# Editing a minibinder against the mercuric transport protein periplasmic component

The target was the mercuric transport protein periplasmic component from Pseudomonadota: MKIKWAAMVLLFFGSVTSYAAEADQTVVFDVQKMTCATCPIAVRTAIRRVDGVKSVRVSFEDKSAVVTFDPSTTSTAVIAKASTDVGFPATARVSE

Starting binder: RKVDFDKLTVEEMVDLFVELTGEPERADVAKEEVKNPEGREQAKKILKALYKLKYGEYDDDES

Predicted complex (target, then binder):
Amino acid sequence: MKIKWAAMVLLFFGSVTSYAAEADQTVVFDVQKMTCATCPIAVRTAIRRVDGVKSVRVSFEDKSAVVTFDPSTTSTAVIAKASTDVGFPATARVSE
Amino acid sequence: RKVDFDKLTVEEMVDLFVELTGEPERADVAKEEVKNPEGREQAKKILKALYKLKYGEYDDDES
């Protein structure tokens, strides 16, 4: 048995490796209800578990989380939901 | 056969917190938080949420 369609895959669409969209994004999230010493740890843990998140830094002073992630794998909405689901509503901050 | 969060000791809460967060160097922060009743209630809510996040989707074989 032979896979005859393999030749059609050779249309160099395999050259679509010019997918430069894998560049990580860094977004700051404003995090609500961060009023306790363990709150930043919980937020970081929830966001870190999101597939595609590369790093997360939570600031208790600023009530914020700086998250670096792969936009082809996840999004700010998914990250915000992860924090919200553990009790800390998060909103992506738009920065210029 | 879930963890009974109402019956966890302070030590058990700290241990679970470290397990769920993967940050053993932060155990002292968790220990301080759970010393008073308000902090312990907050930590329990966080533990429930983190436990469900970590195991609720992956512990279909565990009980």
């Amino acid at each position: 048995m032979k896979i005859k369609w393999a030749a059609m895959v050779l249309l160099f669409f395999g050259s679509v490796t010019s997918y430069a969209a894998e560049a990580d994004q860094t977004v700051v999230f404003d995090v609500q209800k961060m009023t306790c010493a363990t709150c930043p740890i919980a937020v970081r843990t929830a966001i870190r578990r999101v597939d595609g998140v590369k790093s997360v830094r939570v600031s208790f002073e600023d009530k914020s989380a700086v998250v670096t992630f792969d936009p082809s794998t996840t999004s700010t909405a998914v990250i915000a939901k992860a924090s919200t689901d553990v009790g800390f509503p998060a909103t992506a901050r738009v920065s210029e | 056969r879930k963890v009974d969060f109402d019956k966890l000791t302070v030590e058990e809460m700290v241990d679970l917190f470290v397990e769920l967060t993967g940050e053993p160097e932060r155990a002292d922060v968790a220990k301080e938080e759970v010393k008073n009743p308000e902090g312990r209630e907050q930590a329990k809510k966080i533990l429930k949420a983190l436990y469900k996040l970590k195991y609720g989707e992956y512990d279909d074989d565990e009980s």

All structures and binding effects here were computed, not measured, and could be mistaken.

Variant 1. With asparagine in place of Phe17 and methionine in place of Ile46 in the binder, predicted binding was severely impaired. In the starting design, which remained the reference, Phe17 lay against target Thr38 and Ile41, and Ile46 against target Ala42 and Phe88. The variant could not be placed reliably on the target. Disrupted hydrophobic packing was a likely cause, though neither edit could be blamed alone.

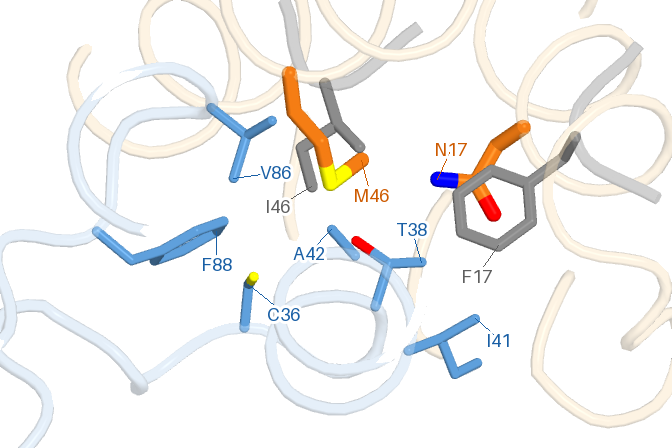
Methionine in place of Ile46 and asparagine in place of Phe17, with old side chains gray, new ones orange, and target Cys36, Thr38, Ile41, Ala42, Val86 and Phe88 blue. The close-ups each come from a single predicted structure, whose polar contacts are dashed; the text goes by what most predictions agree on, which may be fewer bonds.

Variant 2. Modelled binding with asparagine in place of Glu62 was about the same. This binder loop position made no lasting contact with the target as either residue, so its negative charge apparently mattered little. The edit was not kept.

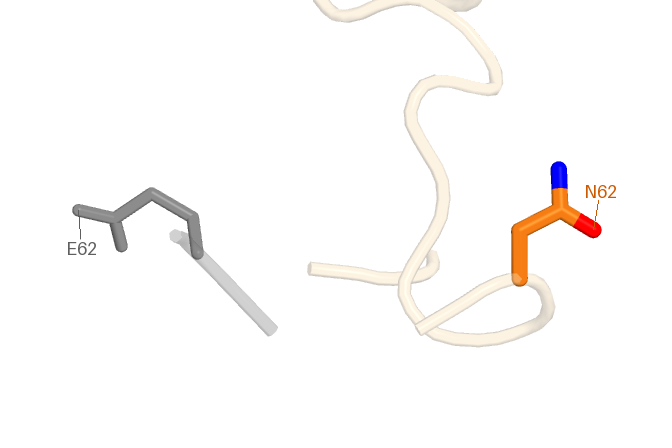
Asparagine in place of Glu62, with the old binder laid onto the new pose and no target residue close enough to draw.

Variant 3. Once the binder acquired valine in place of Ala43, the complex was predicted to be more stable. Alanine, in the third helix, had no consistent target contact, whereas valine just reached target Thr38. The extra nonpolar bulk may have helped fill the edge of the interface, although the touch was light and binder Leu50 lost its packing against target Ala42. This variant became the reference.

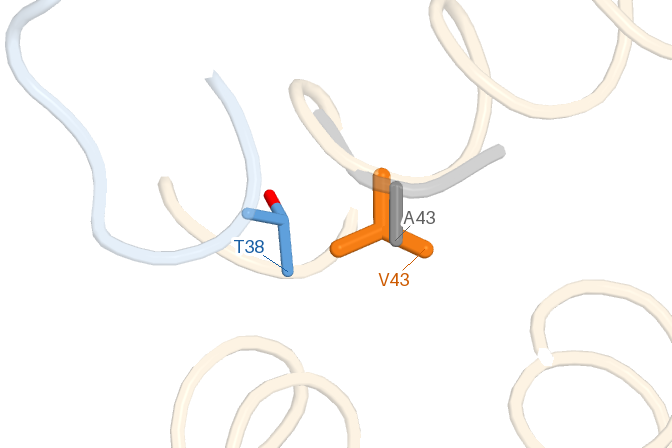
Valine in place of Ala43, beside target Thr38.

Variant 4. For asparagine in place of Ala30, the computed verdict was worsened binding. Both side chains only grazed target Thr38, but neighbouring binder Val29 lost its packing on that residue, while binder Leu50 regained target Ala42. A larger, polar side chain may have unsettled the fit of the second helix. The reference stood.

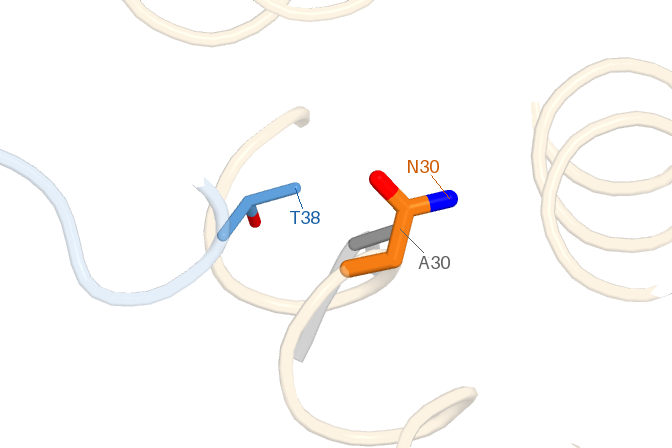
Asparagine in place of Ala30, beside target Thr38.

Variant 5. With asparagine in place of Asp6, predicted binding to the target was preserved. Neither residue engaged the target from this binder loop. Binder Leu50 picked up target Ala42, and a backbone hydrogen bond joined binder Leu53 to target Arg49, but these additions brought no evident benefit. The edit was set aside.

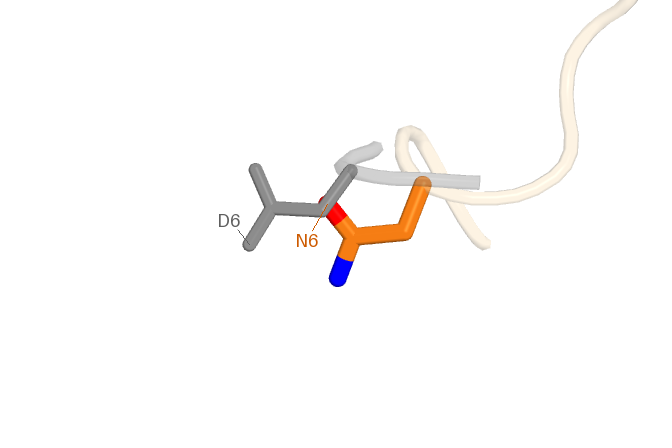
Asparagine in place of Asp6, with no target residue near enough to show.

Variant 6. With glutamine in place of Phe17 and aspartate in place of Glu23, binding was modelled as weaker. Glutamine merely brushed target Thr38 and Ile41, where the aromatic ring had packed. In the reference, Glu23 formed salt bridges with target Arg44 and Arg48; the shorter aspartate held only Arg44. Either loss could have explained the decline, which added packing by binder Val43 and Leu50 did not offset. Both edits were dropped.

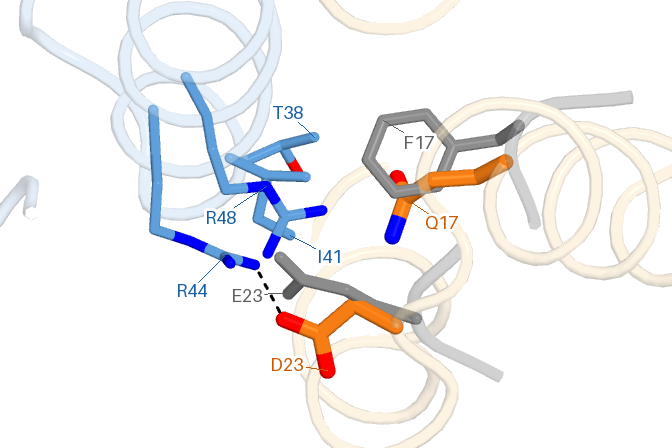
Aspartate in place of Glu23 and glutamine in place of Phe17, with target Thr38, Ile41, Arg44 and Arg48.

Variant 7. Given serine in place of Arg1 and alanine in place of Asp28, the binder was expected to form a more stable complex. Neither position had a persistent target contact before or after, so the contacts did not explain the gain. Alanine generally suits a helix better than aspartate and might have steadied the second helix, but the edits were not tested separately. Both entered the new reference.

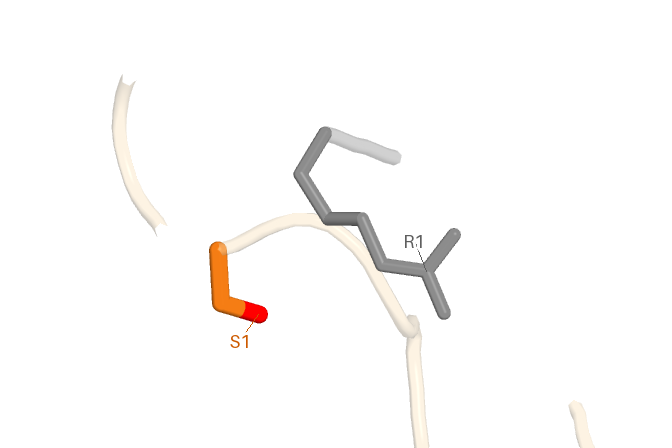
Serine in place of Arg1, with the old binder superimposed on the new pose and no target residue within drawing range.

Variant 8. The prediction for isoleucine in place of Leu50 was worsened binding. Leucine had rested on target Thr45, and isoleucine touched both Thr45 and Ala42. However, binder Glu33 lost its hydrogen bond to the backbone of target Ala37. Isoleucine branches closer to the main chain and may have shifted the binder, gaining a local contact at the cost of a distant one. Leucine stayed.

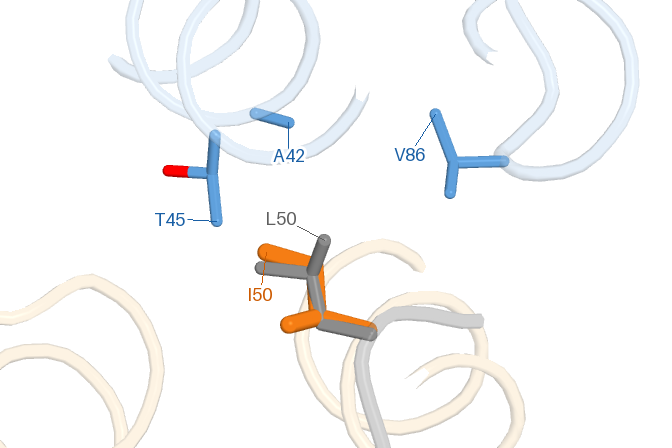
Isoleucine in place of Leu50, with target Ala42, Thr45 and Val86.

Variant 9. With glycine in place of Thr21 and methionine in place of Glu33, computed binding was greatly impaired. Thr21 had leaned on target Ile41, while Glu33 had touched target Thr38 and hydrogen-bonded to the backbone of Ala37. No dependable arrangement of the complex emerged. Glycine offers no side chain for packing and methionine lacks the carboxylate, so either edit could have done harm. Neither was kept.

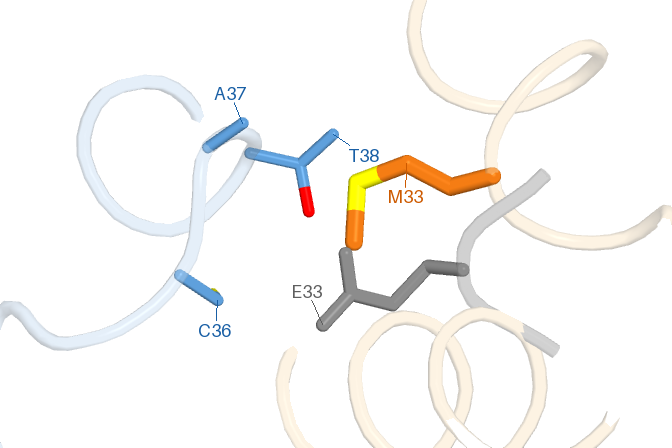
Methionine in place of Glu33, with target Cys36, Ala37 and Thr38.

Variant 10. Predicted binding with phenylalanine in place of Glu33 was far weaker. Again the binder found no convincing position, and this time an edit at position 33 was sufficient. A bulky, nonpolar ring cannot reproduce glutamate's hydrogen bond to the backbone of target Ala37, which suggested that this spot favored a polar acceptor. The reference was unchanged.

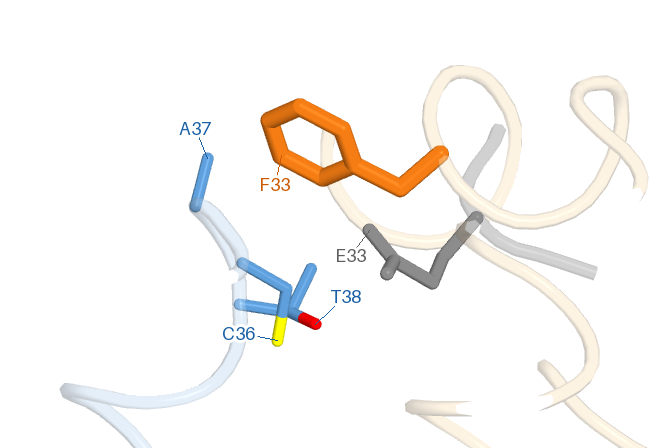
Phenylalanine in place of Glu33, with target Cys36, Ala37 and Thr38.

Variant 11. When the binder took phenylalanine in place of Val29 and tryptophan in place of Ala49, the modelled complex was much less stable. Val29 had nestled against target Ala37, Thr38 and Ile41, and Ala49 against target Val86. The variant's placement was too uncertain to assign new contacts. One or both large rings probably crowded a site suited to a small side chain, and the pair was discarded.

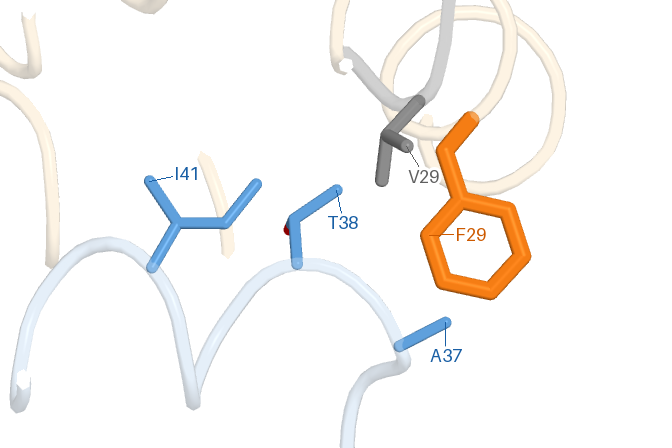
Phenylalanine in place of Val29, with target Ala37, Thr38 and Ile41.

Variant 12. For proline in place of Lys2 and arginine in place of Lys31, the computed verdict was improved binding. Neither position held a target contact in either design, although binder Glu33 gained packing against target Cys36. Any benefit was presumably indirect and could not be assigned to one edit. This variant became the reference.

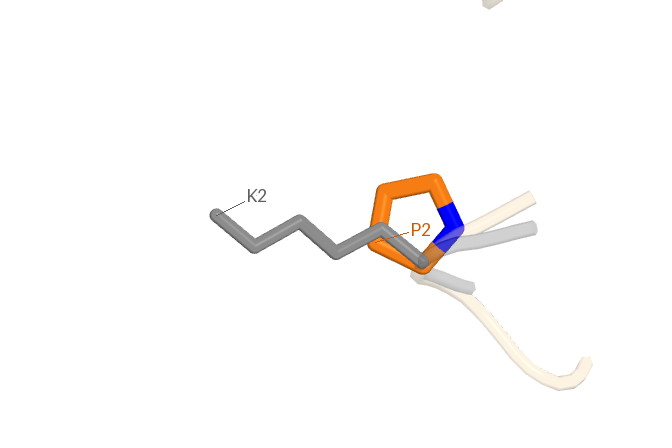
Proline in place of Lys2, with no target residue close enough to appear.

Variant 13. With methionine in place of Gln42, binding was predicted to be preserved. Both side chains lay against target Cys36, suggesting that this contact depended more on reach than on glutamine's amide. The reference kept glutamine.

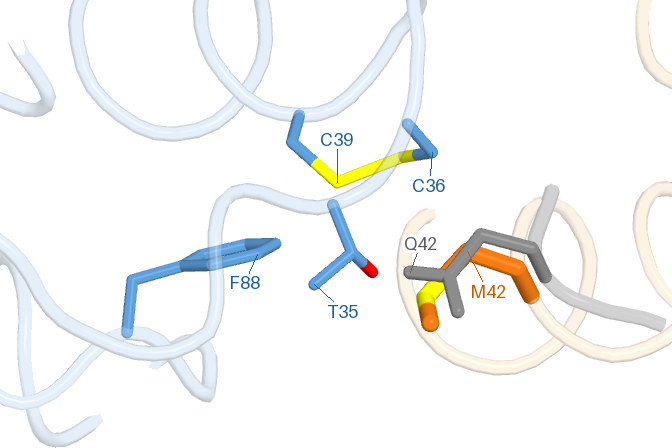
Methionine in place of Gln42, with target Thr35, Cys36, Cys39 and Phe88.

Variant 14. Expected binding with glutamine in place of Ser63 was essentially the same. The binder's last residue formed no stable target contact in either form, much like its neighbour at position 62. The edit was not carried forward.

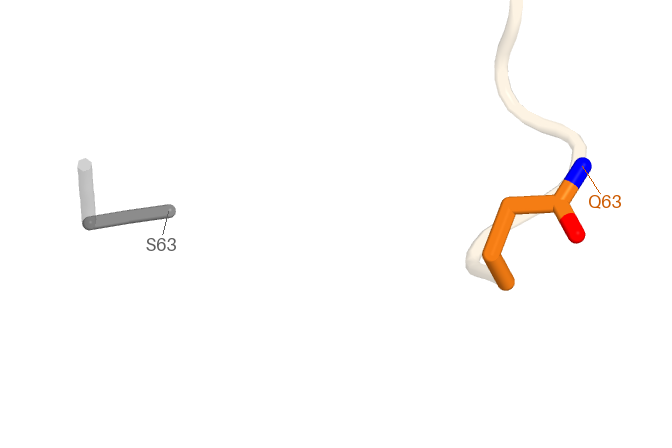
Glutamine in place of Ser63, with the old binder overlaid on the new pose and no target residue near enough to draw.

Variant 15. Once the binder carried methionine in place of Thr21, the complex was computed to be far less stable. Methionine still met target Ile41, and a backbone hydrogen bond appeared between binder Lys54 and target Arg49. Yet binder Glu33 lost its packing on target Cys36, along with the hydrogen bonds it made in the reference to the backbone and side chain of target Thr38. The longer residue may have nudged the binder off that anchor. Threonine stayed.

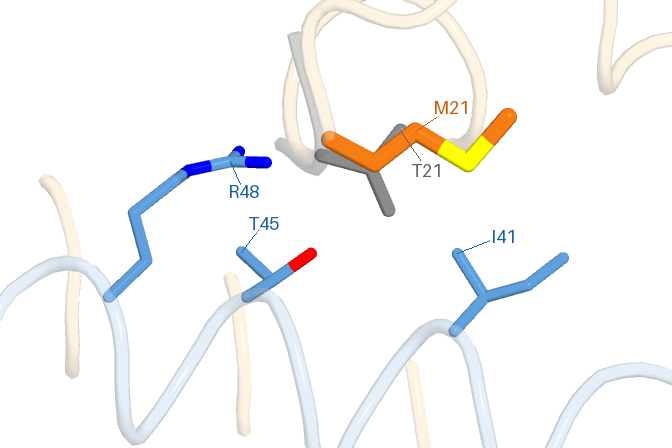
Methionine in place of Thr21, with target Ile41, Thr45 and Arg48.

Variant 16. The prediction for leucine in place of Phe17 and methionine in place of Gln42 was worsened binding. Leucine lost target Ile41 and only skimmed Thr38, while methionine maintained the contact with target Cys36. Binder Glu33 stopped packing on target Thr38, although binder Thr21 and Val43 gained packing on target Thr45 and Thr38, respectively. Because the methionine edit alone had been neutral, losing the aromatic ring was the likelier cause. Neither edit was kept.

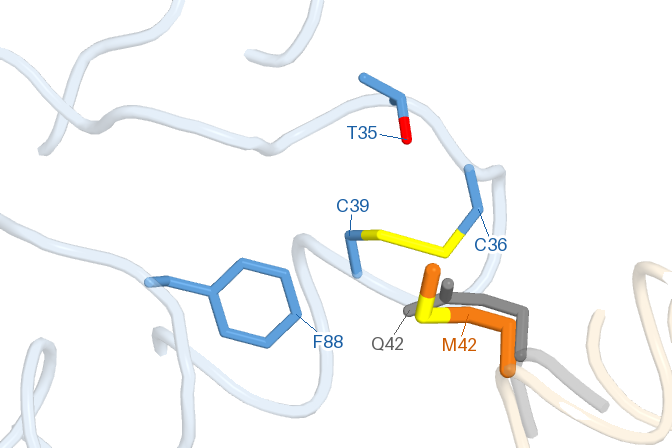
Methionine in place of Gln42, shown with target Thr35, Cys36, Cys39 and Phe88.

The best design was variant 12, predicted to bind far better than the start. It carried Ser1, Pro2, Ala28, Arg31 and Val43.

Final binder: SPVDFDKLTVEEMVDLFVELTGEPERAAVAREEVKNPEGREQVKKILKALYKLKYGEYDDDES

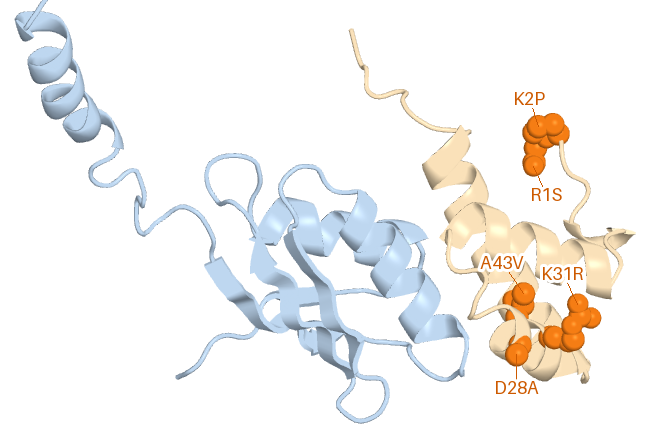
The whole final complex, with the target pale blue, the binder pale orange and side chains that differ from the start as orange spheres.

The predictions favored a closely fitted, largely nonpolar surface over the target's Thr38, Ile41, Ala42 and Thr45. On the binder, that meant aromatic Phe17, compact Thr21 and Val29, valine at position 43, and aliphatic Ile46 and Leu50. Small binder Ala49 met target Val86, while binder Leu53 and Lys54, never edited, lay against target Arg49. Positions 17, 23, 29, 46 and 49 were changed only in paired edits, so their individual needs were less certain.

The favored polar partners were binder Glu33, hydrogen-bonding around target Ala37 and Thr38, and binder Glu23, long enough to reach target Arg44 and Arg48. Binder position 42 accepted glutamine or methionine.

The predictions argued against nonpolar replacements for binder Glu33, removing the ring at 17, isoleucine at 50, and added bulk at 21, 30 and probably 29 or 49. They favored leaving the central contacts intact, with the gains coming from the rim of the interface and beyond it.